# Designing a minibinder against a GGDEF domain

The target is a GGDEF domain-containing protein from unclassified Theionarchaea, possibly just one domain of it.

Target sequence: MVIALDLDKFGDLTRKMGWTEYSPNPVTRYLSHAVADFAEIHQATILYGLDVERGTEEAQLYCSHPDMDAIVTDLETMRREIRNLSETTLSVGIAHITPDVPVKALKDFHLAKKALKESKRKGRIVVL

The site spans a helical stretch from Pro102 to Lys113, the preceding loop, and strands carrying Thr45, Leu47, Tyr48 and Tyr62. A 63-residue minibinder meets it with helices 1 and 3.

Starting binder: MSIEEILKDFAEELHKSPIDNYDEIHAAYKKKVRKDKDLSPKEKKELLRDIYALYVIFKKARQ

A model of the two together, with the target as the first chain:
């Protein structure tokens, strides 16, 4: 399973709040903590995005043995907490990946990015 | 080479190789991307992220 997550319109938020780019703020500090805890709880590997020093605004994770219900529950908690902290939202795209077949694995990897784009349009977690 | 062709070649090379070669293959493909004359700096950054992601995914699948 690949999970892609991204703060919506984050550049607009930092400008409105007067926050500096590439420095932690309440939202990116929360997301850094939440992504790190999520990775530990679900035994997921952070592929990129976790940045305690600059603040986390996006991340991608891989989980080899996912519990989908538990994962979605915790991601919905992150989305709710982000909405409580700010005017921004968290978009989340999920796809399963089968690493045994390279062409299929690459297709599935692209589906996770597509799911994230659809999450931005639909305003909800998207699983493809 | 296009971004998709590089990703496909990388995934196929990992798949056909022993896991012990993954670090060398990953390093070789990072160098290939950094030296590419046709990719923009933004495209290189995104491609290097995707190469690392596939390296991790394929490595974890064999552990």
């Amino acid at each position: 399973m690949v999970i892609a997550l991204d703060l919506d319109k984050f550049g607009d938020l930092t400008r409105k709040m007067g926050w500096t780019e590439y420095s932690p703020n309440p939202v990116t500090r929360y997301l850094s903590h939440a992504v790190a805890d999520f990775a530990e709880i679900h035994q997921a590997t952070i592929l990129y995005g976790l940045d305690v020093e600059r603040g986390t605004e996006e991340a991608q994770l891989y989980c080899s043995h996912p519990d989908m219900d538990a994962i979605v529950t915790d991601l919905e908690t992150m989305r709710r907490e982000i909405r409580n902290l700010s005017e921004t939202t968290l978009s989340v795209g999920i796809a399963h990946i089968t690493p045994d077949v390279p062409v299929k694995a690459l297709k599935d990897f692209h589906l996770a990015k597509k799911a994230l784009k659809e999450s931005k349009r639909k305003g909800r977690i998207v699983v493809l | 080479m296009s971004i998709e062709e590089i990703l496909k070649d990388f995934a196929e090379e990992l798949h056909k190789s022993p896991i012990d070669n993954y670090d060398e293959i990953h390093a070789a493909y990072k160098k290939k991307v950094r030296k590419d004359k046709d990719l923009s700096p933004k495209e290189k950054k995104e491609l290097l992220r995707d190469i690392y992601a596939l390296y991790v995914i394929f490595k974890k699948a064999r552990q």

All structures and outcomes here are computed, and none has been tested experimentally. Each variant is built on and compared with the incumbent, the best design so far. Edited residues are always the binder's, and the residues they touch are the target's.

## The two contact helices

Should Ala11 to Met, Leu47 to Gly, Leu54 to Phe and Lys60 to Ile count as a gain-of-binding variant? Ala11 grazes Pro102, Leu54 touches Phe109, Lys60 meets Thr45 and Tyr62, and binder Leu47 has no stable contact.

No, predicted binding is neutral, so the incumbent stays. Met11 packs against Pro102 and Leu106, and Phe54 adds Ala105 and Leu106, while Ile60 loses Thr45. The extra packing brings no net benefit.

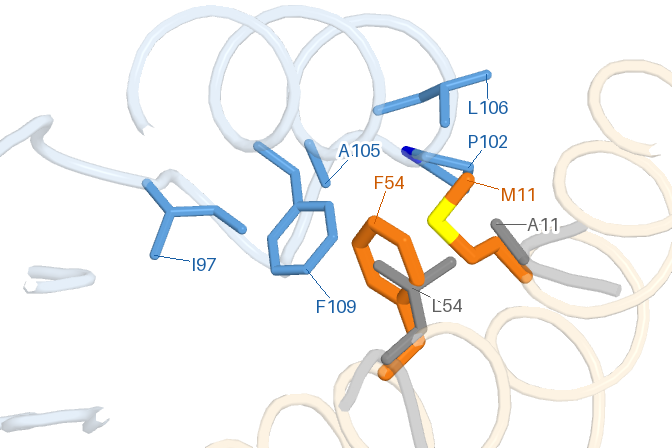
Leu54 to Phe and Ala11 to Met near Pro102, Leu106 and Phe109, with old side chains gray, new ones orange and target residues blue. Dashes in these pictures mark polar contacts in a single prediction; the description keeps to bonds found in a majority of the models.

Do Glu4 to Ile, Glu12 to Leu, Leu54 to Val and Ile57 to Tyr hurt or help? Glu4 hydrogen-bonds to His110, Glu12 touches Pro102, Leu54 meets Phe109, and Ile57 sits among Tyr62, Ile97, Pro99 and Phe109.

They hurt predicted binding badly, leaving no reliable pose. Isoleucine cannot keep the hydrogen bond, and tyrosine may fit poorly at 57.

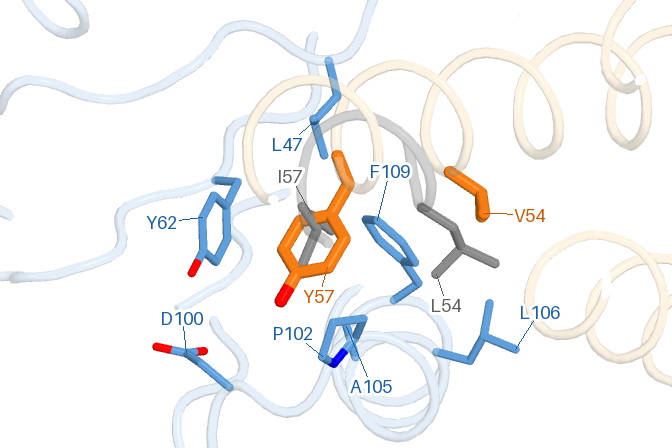
Ile57 to Tyr and Leu54 to Val near Tyr62 and Phe109.

Do Glu4 to Asn, Ala11 to Ile, Asp50 to Trp and Tyr52 to Ile reduce affinity? Glu4 bonds to His110, Ala11 brushes Pro102, Asp50 forms a salt bridge with Lys113, and Tyr52 covers target Leu47.

Yes, predicted affinity falls sharply, and placement is uncertain. Losing the charge that pairs with Lys113 may contribute.

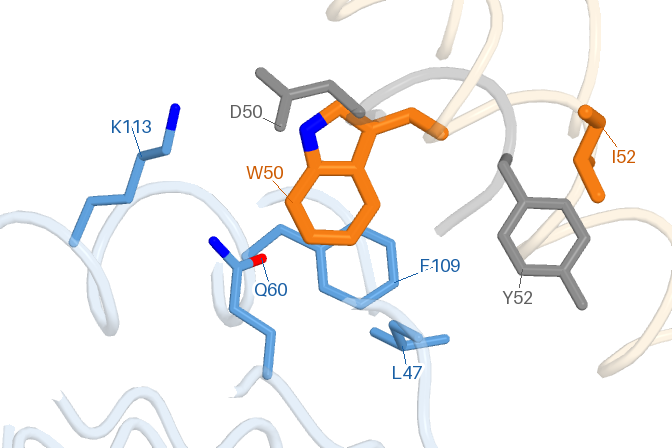
Asp50 to Trp and Tyr52 to Ile near target Leu47 and Lys113.

Do Ile3 to Lys, Lys8 to Leu, Glu12 to Tyr and Lys60 to Ile make a better or worse binder? Ile3 has no lasting contact, Lys8 skims Val103 and Leu106, Glu12 touches Pro102, and Lys60 meets Thr45 and Tyr62.

A better one, by prediction, and it becomes the incumbent. Leu8 covers Pro102, Val103 and Leu106, Tyr12 adds Val103, and Ala11 settles against Pro102. Lys3 stays clear, and Ile60 retains only Tyr62. Replacing charges with nonpolar surface plausibly suits this hydrophobic patch, though no edit is isolated.

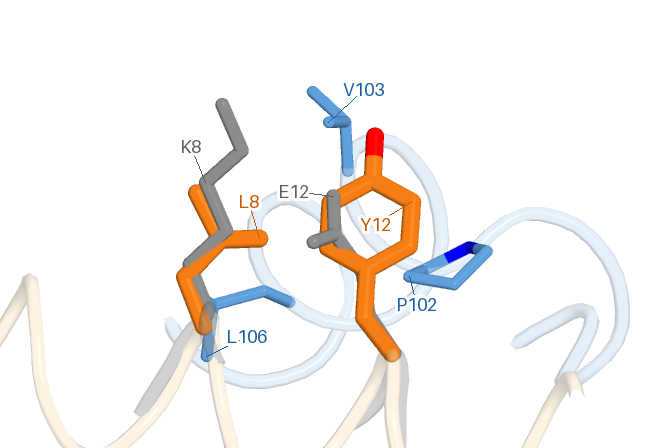
Lys8 to Leu and Glu12 to Tyr beside Pro102, Val103 and Leu106.

## Helix 3 across the strands and loop

Is binding gained with Leu7 to Ile, Arg49 to Asp, Ala53 to Glu and Ala61 to Asn? Leu7 touches Leu106, Arg49 meets Tyr48 and pairs with target Glu58, Ala53 faces Leu47 and Phe109, and Ala61 touches Pro99.

No, predicted binding drops steeply, without a dependable pose. Asp49 may repel Glu58, and Glu53 would press a charge against hydrophobic residues.

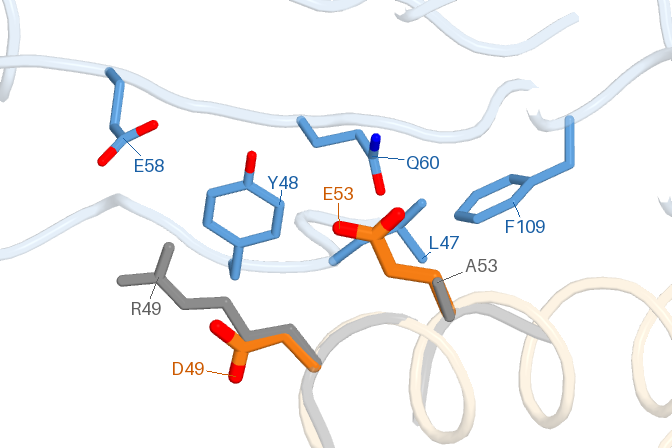
Ala53 to Glu and Arg49 to Asp, laid onto the earlier pose, near target Leu47 and Glu58.

Do Leu8 to Val, Arg49 to Phe, Asp50 to Phe and Phe58 to Leu help or hurt? Leu8 covers the Pro102 patch, Arg49 and Asp50 make salt bridges, and Phe58 contacts Pro99 and Ala105.

They hurt greatly in the prediction, which finds no convincing arrangement. Phenylalanines cannot replace the charge pairs, a possible cause.

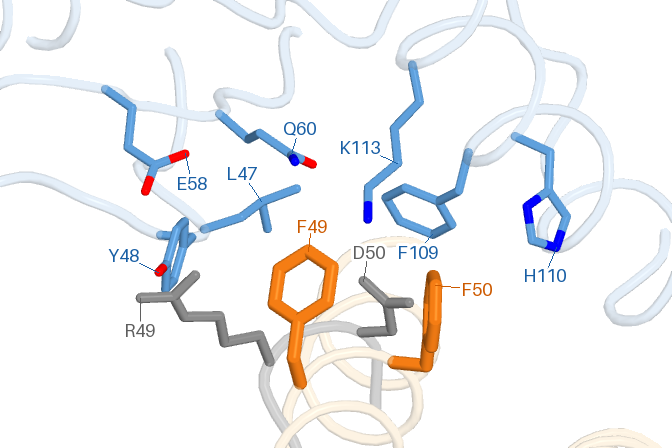
Arg49 to Phe and Asp50 to Phe near target Glu58 and Lys113.

Does affinity fall with Glu4 to Ser, Ala53 to Lys, Phe58 to Ala and Ala61 to Lys? Glu4 touches Leu106 and His110, Ala53 faces Leu47 and Phe109, and Phe58 and Ala61 flank Pro99.

Yes, expected affinity falls a long way, and the pose is doubtful. Ala58 probably leaves a gap, while Lys53 may crowd its neighbors.

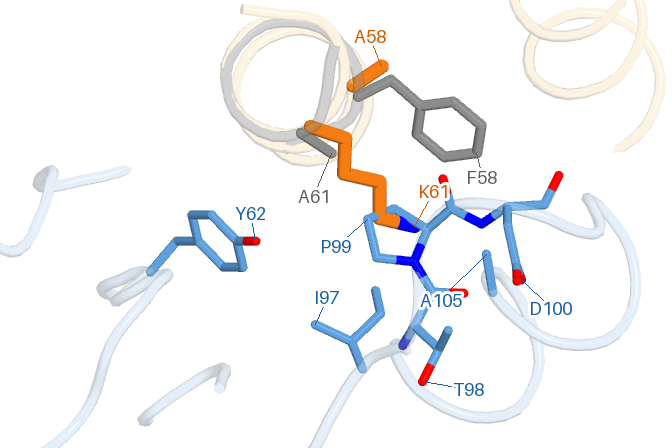
Ala61 to Lys and Phe58 to Ala, laid onto the earlier pose, near Pro99 and Ala105.

Is the binder better or worse with Glu4 to Asn, Leu54 to Met, Ile57 to Leu and Phe58 to Met? Glu4 bonds to His110, Leu54 and Ile57 share Phe109, and Phe58 meets Pro99 and Ala105.

Much worse, as modelled, with no trustworthy pose. The helix 3 edits stay hydrophobic, so shape may matter, as may the charge lost at 4.

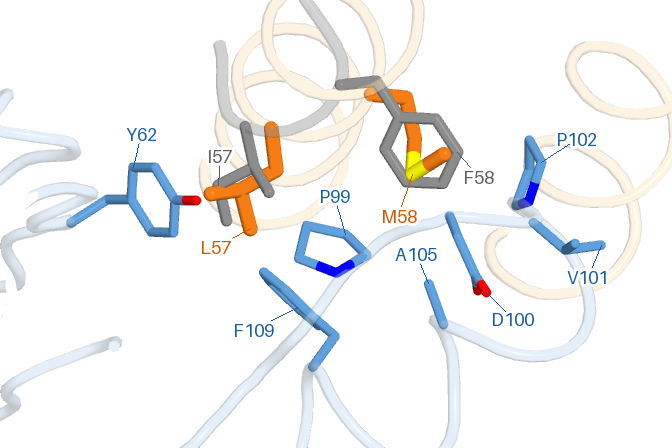
Ile57 to Leu and Phe58 to Met near Tyr62, Pro99 and Phe109.

Do Leu8 to Met, Tyr12 to Phe, Ala53 to Leu and Phe58 to Met give a gain-of-binding variant? Leu8 and Tyr12 cover Pro102 and Val103, Ala53 faces Leu47 and Phe109, and Phe58 touches Pro99 and Ala105.

No, computed binding is far weaker and the position unresolved. Even a nonpolar side chain may be too large at 53.

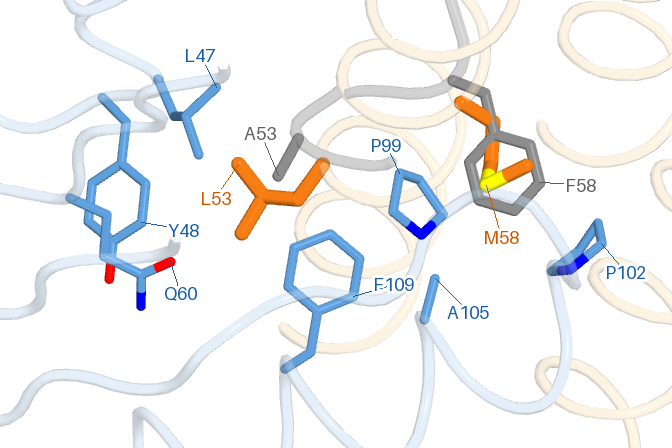
Ala53 to Leu and Phe58 to Met near target Leu47, Pro99 and Phe109.

Do Glu4 to Gln, Tyr52 to Val, Ala53 to Met and Phe58 to Lys hurt or help? Glu4 bonds to His110, Tyr52 and Ala53 share target Leu47, and Phe58 meets Pro99 and Ala105.

They hurt predicted binding severely, and no clear pose emerges. Crowding at 53 and the loss of aromatic rings are both candidates.

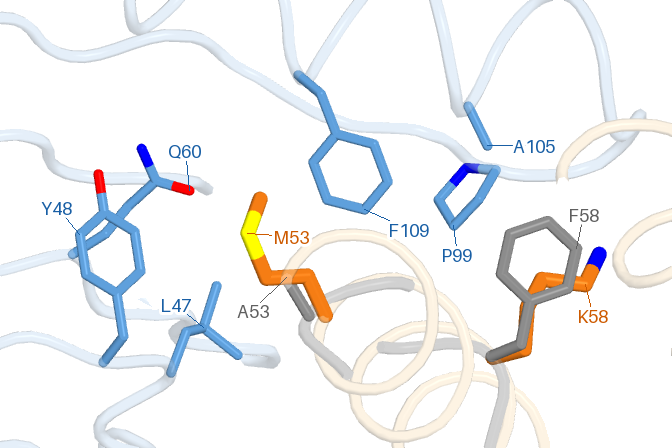
Ala53 to Met and Phe58 to Lys near target Leu47, Pro99 and Phe109.

## Around Phe109 and Tyr62

Do Glu4 to Asp, Tyr52 to Phe, Leu54 to Phe and Ala61 to Glu reduce affinity? Glu4 meets Leu106 and His110, Tyr52 touches Leu47, Leu54 touches Phe109, and Ala61 touches Pro99.

No, predicted affinity increases, making this the incumbent. Asp4 and Phe52 preserve their predecessors' contacts, Phe54 adds Ala105 and Leu106, and Glu61 gains a hydrogen bond to Tyr62. Elsewhere, binder Ile57 leaves Phe109, and binder His15 loses a hydrogen bond to Asp100's backbone. Broader packing and the new bond may outweigh those losses, although Phe54 also appeared in the earlier neutral variant.

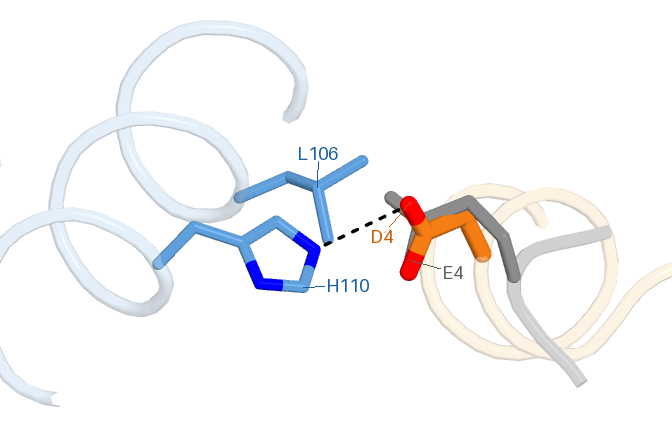
Glu4 to Asp beside Leu106 and His110.

Would Leu8 to Arg, Phe54 to Gln, Ile57 to Val and Glu61 to Gln give a better or worse binder? Leu8 covers Pro102 and Val103, Phe54 spans Ala105, Leu106 and Phe109, and Ile57 and Glu61 share Tyr62 and Pro99.

A far worse one in the model, with uncertain docking. Polar groups at 8 and 54 probably suit their hydrophobic partners poorly.

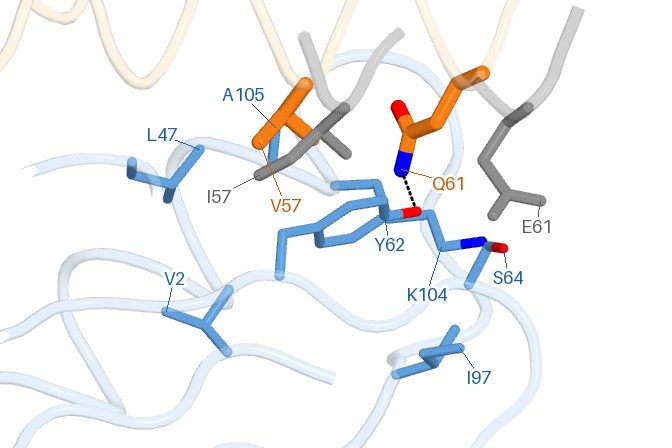
Ile57 to Val and Glu61 to Gln near Tyr62 and Ile97.

## The Pro102 patch and its surroundings

Should Leu8 to Phe, Ala11 to Asp, Tyr12 to Phe and Phe58 to Lys be expected to gain binding? The first three surround Pro102, and Phe58 meets Pro99 and Ala105.

No, predicted binding weakens greatly. Phe8 keeps its partners, but Phe12 loses Val103, and Asp11 sets a charge against Pro102. Lys58 bonds to Pro99's backbone while giving up Ala105. Burying charges may cost more than that bond returns.

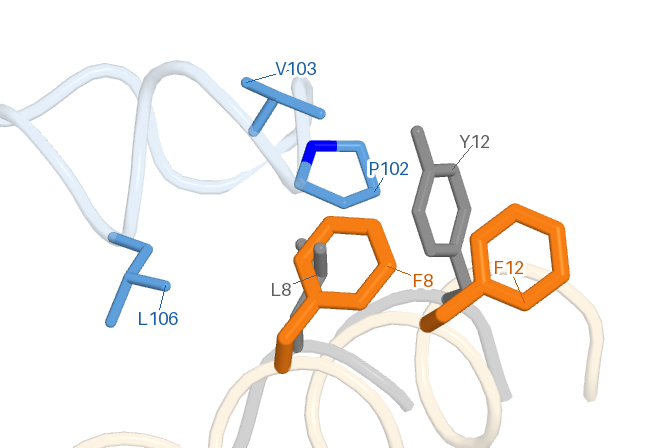
Leu8 to Phe and Tyr12 to Phe beside Pro102 and Val103.

Do Ala11 to Val, Tyr12 to Arg, Asn21 to Lys and Phe54 to Leu help or hurt? Ala11 and Tyr12 touch Pro102, Tyr12 also reaches Val103, Asn21 makes no regular contact, and Phe54 spans Ala105, Leu106 and Phe109.

They hurt predicted binding. Val11 and Arg12 touch only Pro102, and Leu54 only Phe109. Binder Ile57 regains Phe109, but packing on Leu106, Leu47 and Thr45 thins, a likely reason.

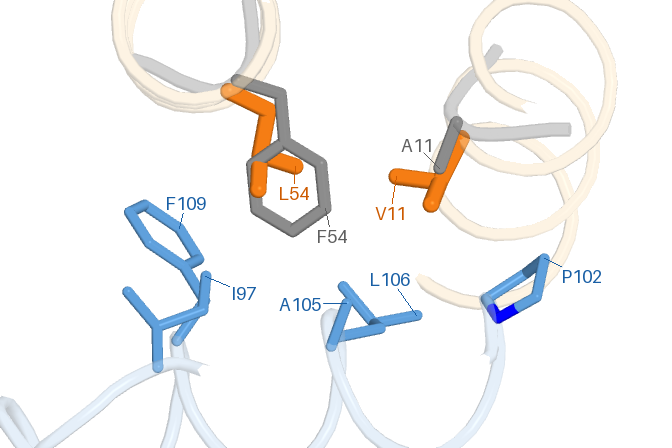
Phe54 to Leu and Ala11 to Val near Pro102, Leu106 and Phe109.

Do Arg49 to Leu, Phe54 to Ile, Ile57 to Leu and Ile60 to Gln lower affinity? Arg49 now touches only Tyr48, Phe54 spans Ala105, Leu106 and Phe109, and Ile57 and Ile60 share Tyr62.

Yes, modelled affinity drops heavily, with no secure pose. Reshaping positions 54 and 57 may disrupt the central packing.

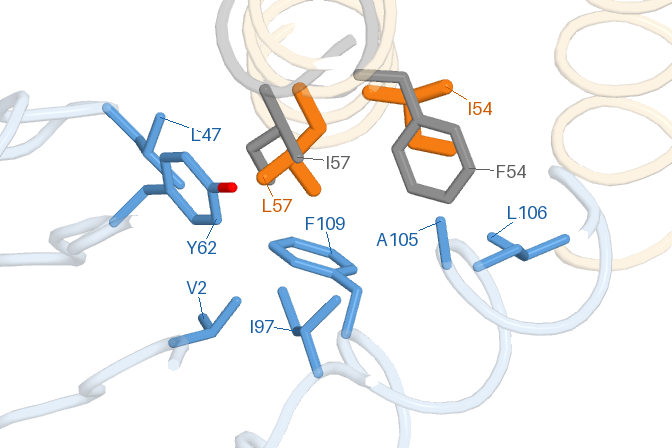
Ile57 to Leu and Phe54 to Ile near Tyr62 and Phe109.

Do Ala11 to Val, Tyr12 to Gln, Lys32 to Ile and Phe54 to Leu make the binder better or worse? Ala11 and Tyr12 flank Pro102, Lys32 has no consistent partner, and Phe54 reaches Ala105, Leu106 and Phe109.

Worse, by prediction. Gln12 loses Val103, Leu54 keeps only Phe109, and binder Leu8 slips off Pro102. Losing the two rings may again matter, though their effects cannot be separated from Val11's.

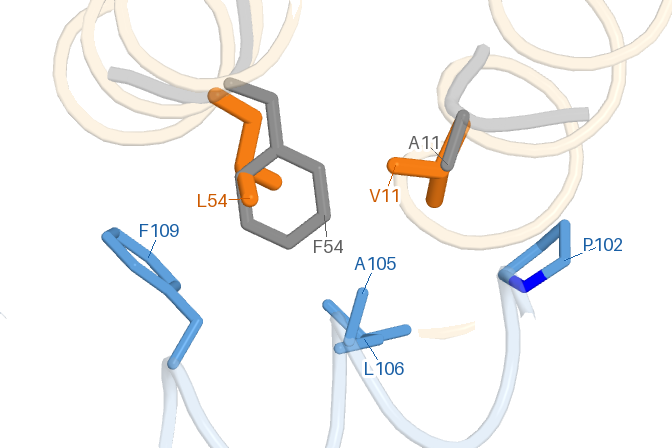
Phe54 to Leu and Ala11 to Val near Pro102, Ala105 and Phe109.

Is binding gained with Leu8 to Met, Ala11 to Phe, His15 to Leu and Arg49 to Tyr? The first three touch Pro102, and Arg49 touches Tyr48.

No, predicted binding is far poorer, and the pose is unreliable. Phe11 might crowd the patch, but Met was accommodated there earlier, so the cause is unclear.

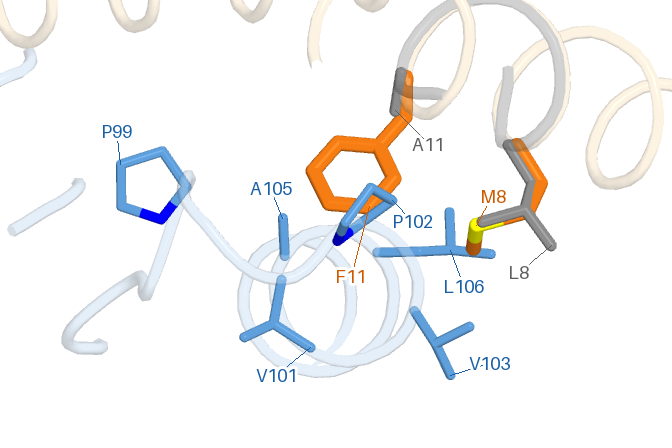
Leu8 to Met and Ala11 to Phe, laid onto the earlier pose, near Pro102 and Leu106.

Do Leu7 to His, Tyr12 to Trp, Ala53 to Phe and Glu61 to Tyr hurt or help? Leu7 touches Leu106, Tyr12 covers Pro102 and Val103, Ala53 faces Leu47 and Phe109, and Glu61 bonds to Tyr62.

They hurt predicted binding substantially. His7 adds Phe109, Phe53 adds Tyr48 and target Gln60, Trp12 loses Val103, and Tyr61 trades Tyr62 for Asp100. Binder Phe52 and Val56 lose Leu47 and Thr45 respectively, suggesting that Phe53 props the helix off the strands.

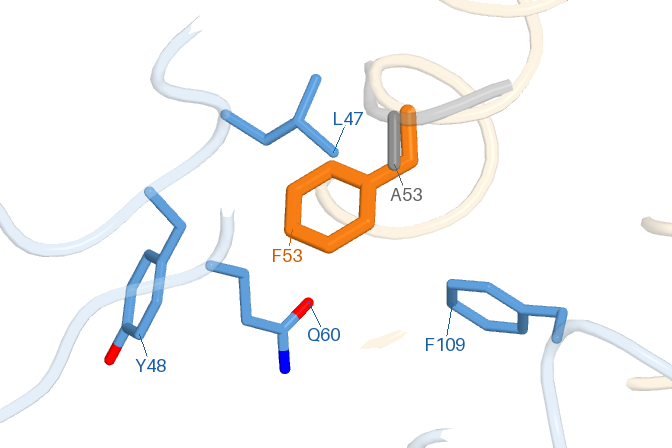
Ala53 to Phe among target Leu47, Tyr48, Gln60 and Phe109.

## The whole interface

The best design, predicted to bind far better than the start and with a confident interface, carries Lys3, Asp4, Leu8, Tyr12, Phe52, Phe54, Ile60 and Glu61.

Final binder: MSKDEILLDFAYELHKSPIDNYDEIHAAYKKKVRKDKDLSPKEKKELLRDIFAFYVIFKIERQ

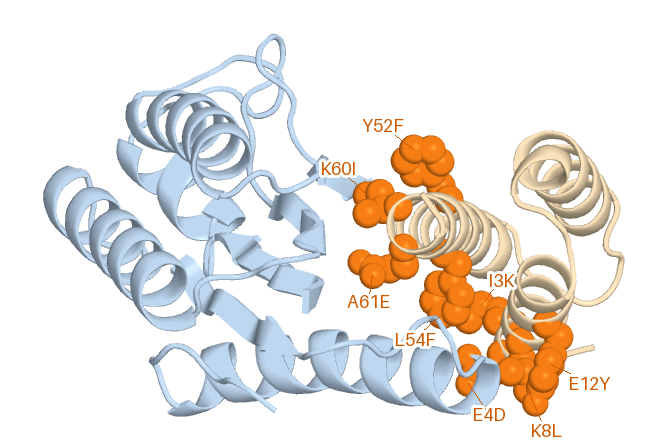
The final complex, with the target pale blue, the binder pale orange and changed side chains as orange spheres.

Because edits came in groups, single-position preferences remain inferences. The predictions favor binder Leu8 and Tyr12 over the target's Pro102 and Val103, and a broad Phe54 against Ala105, Leu106 and Phe109. Nearby, they favor a small Ala53 facing Leu47 and Phe109, a branched Ile57 among Tyr62, Ile97 and Pro99, and an aromatic Phe58 against Pro99 and Ala105.

Around that hydrophobic center, they favor binder acids at 4, 50 and 61, meeting His110, Lys113 and Tyr62, and Arg49 beside Tyr48. They disfavor enlarging position 53, replacing Ile57 or Phe58, removing the charges at 4, 49 and 50, and putting charged groups against Pro102 and Val103.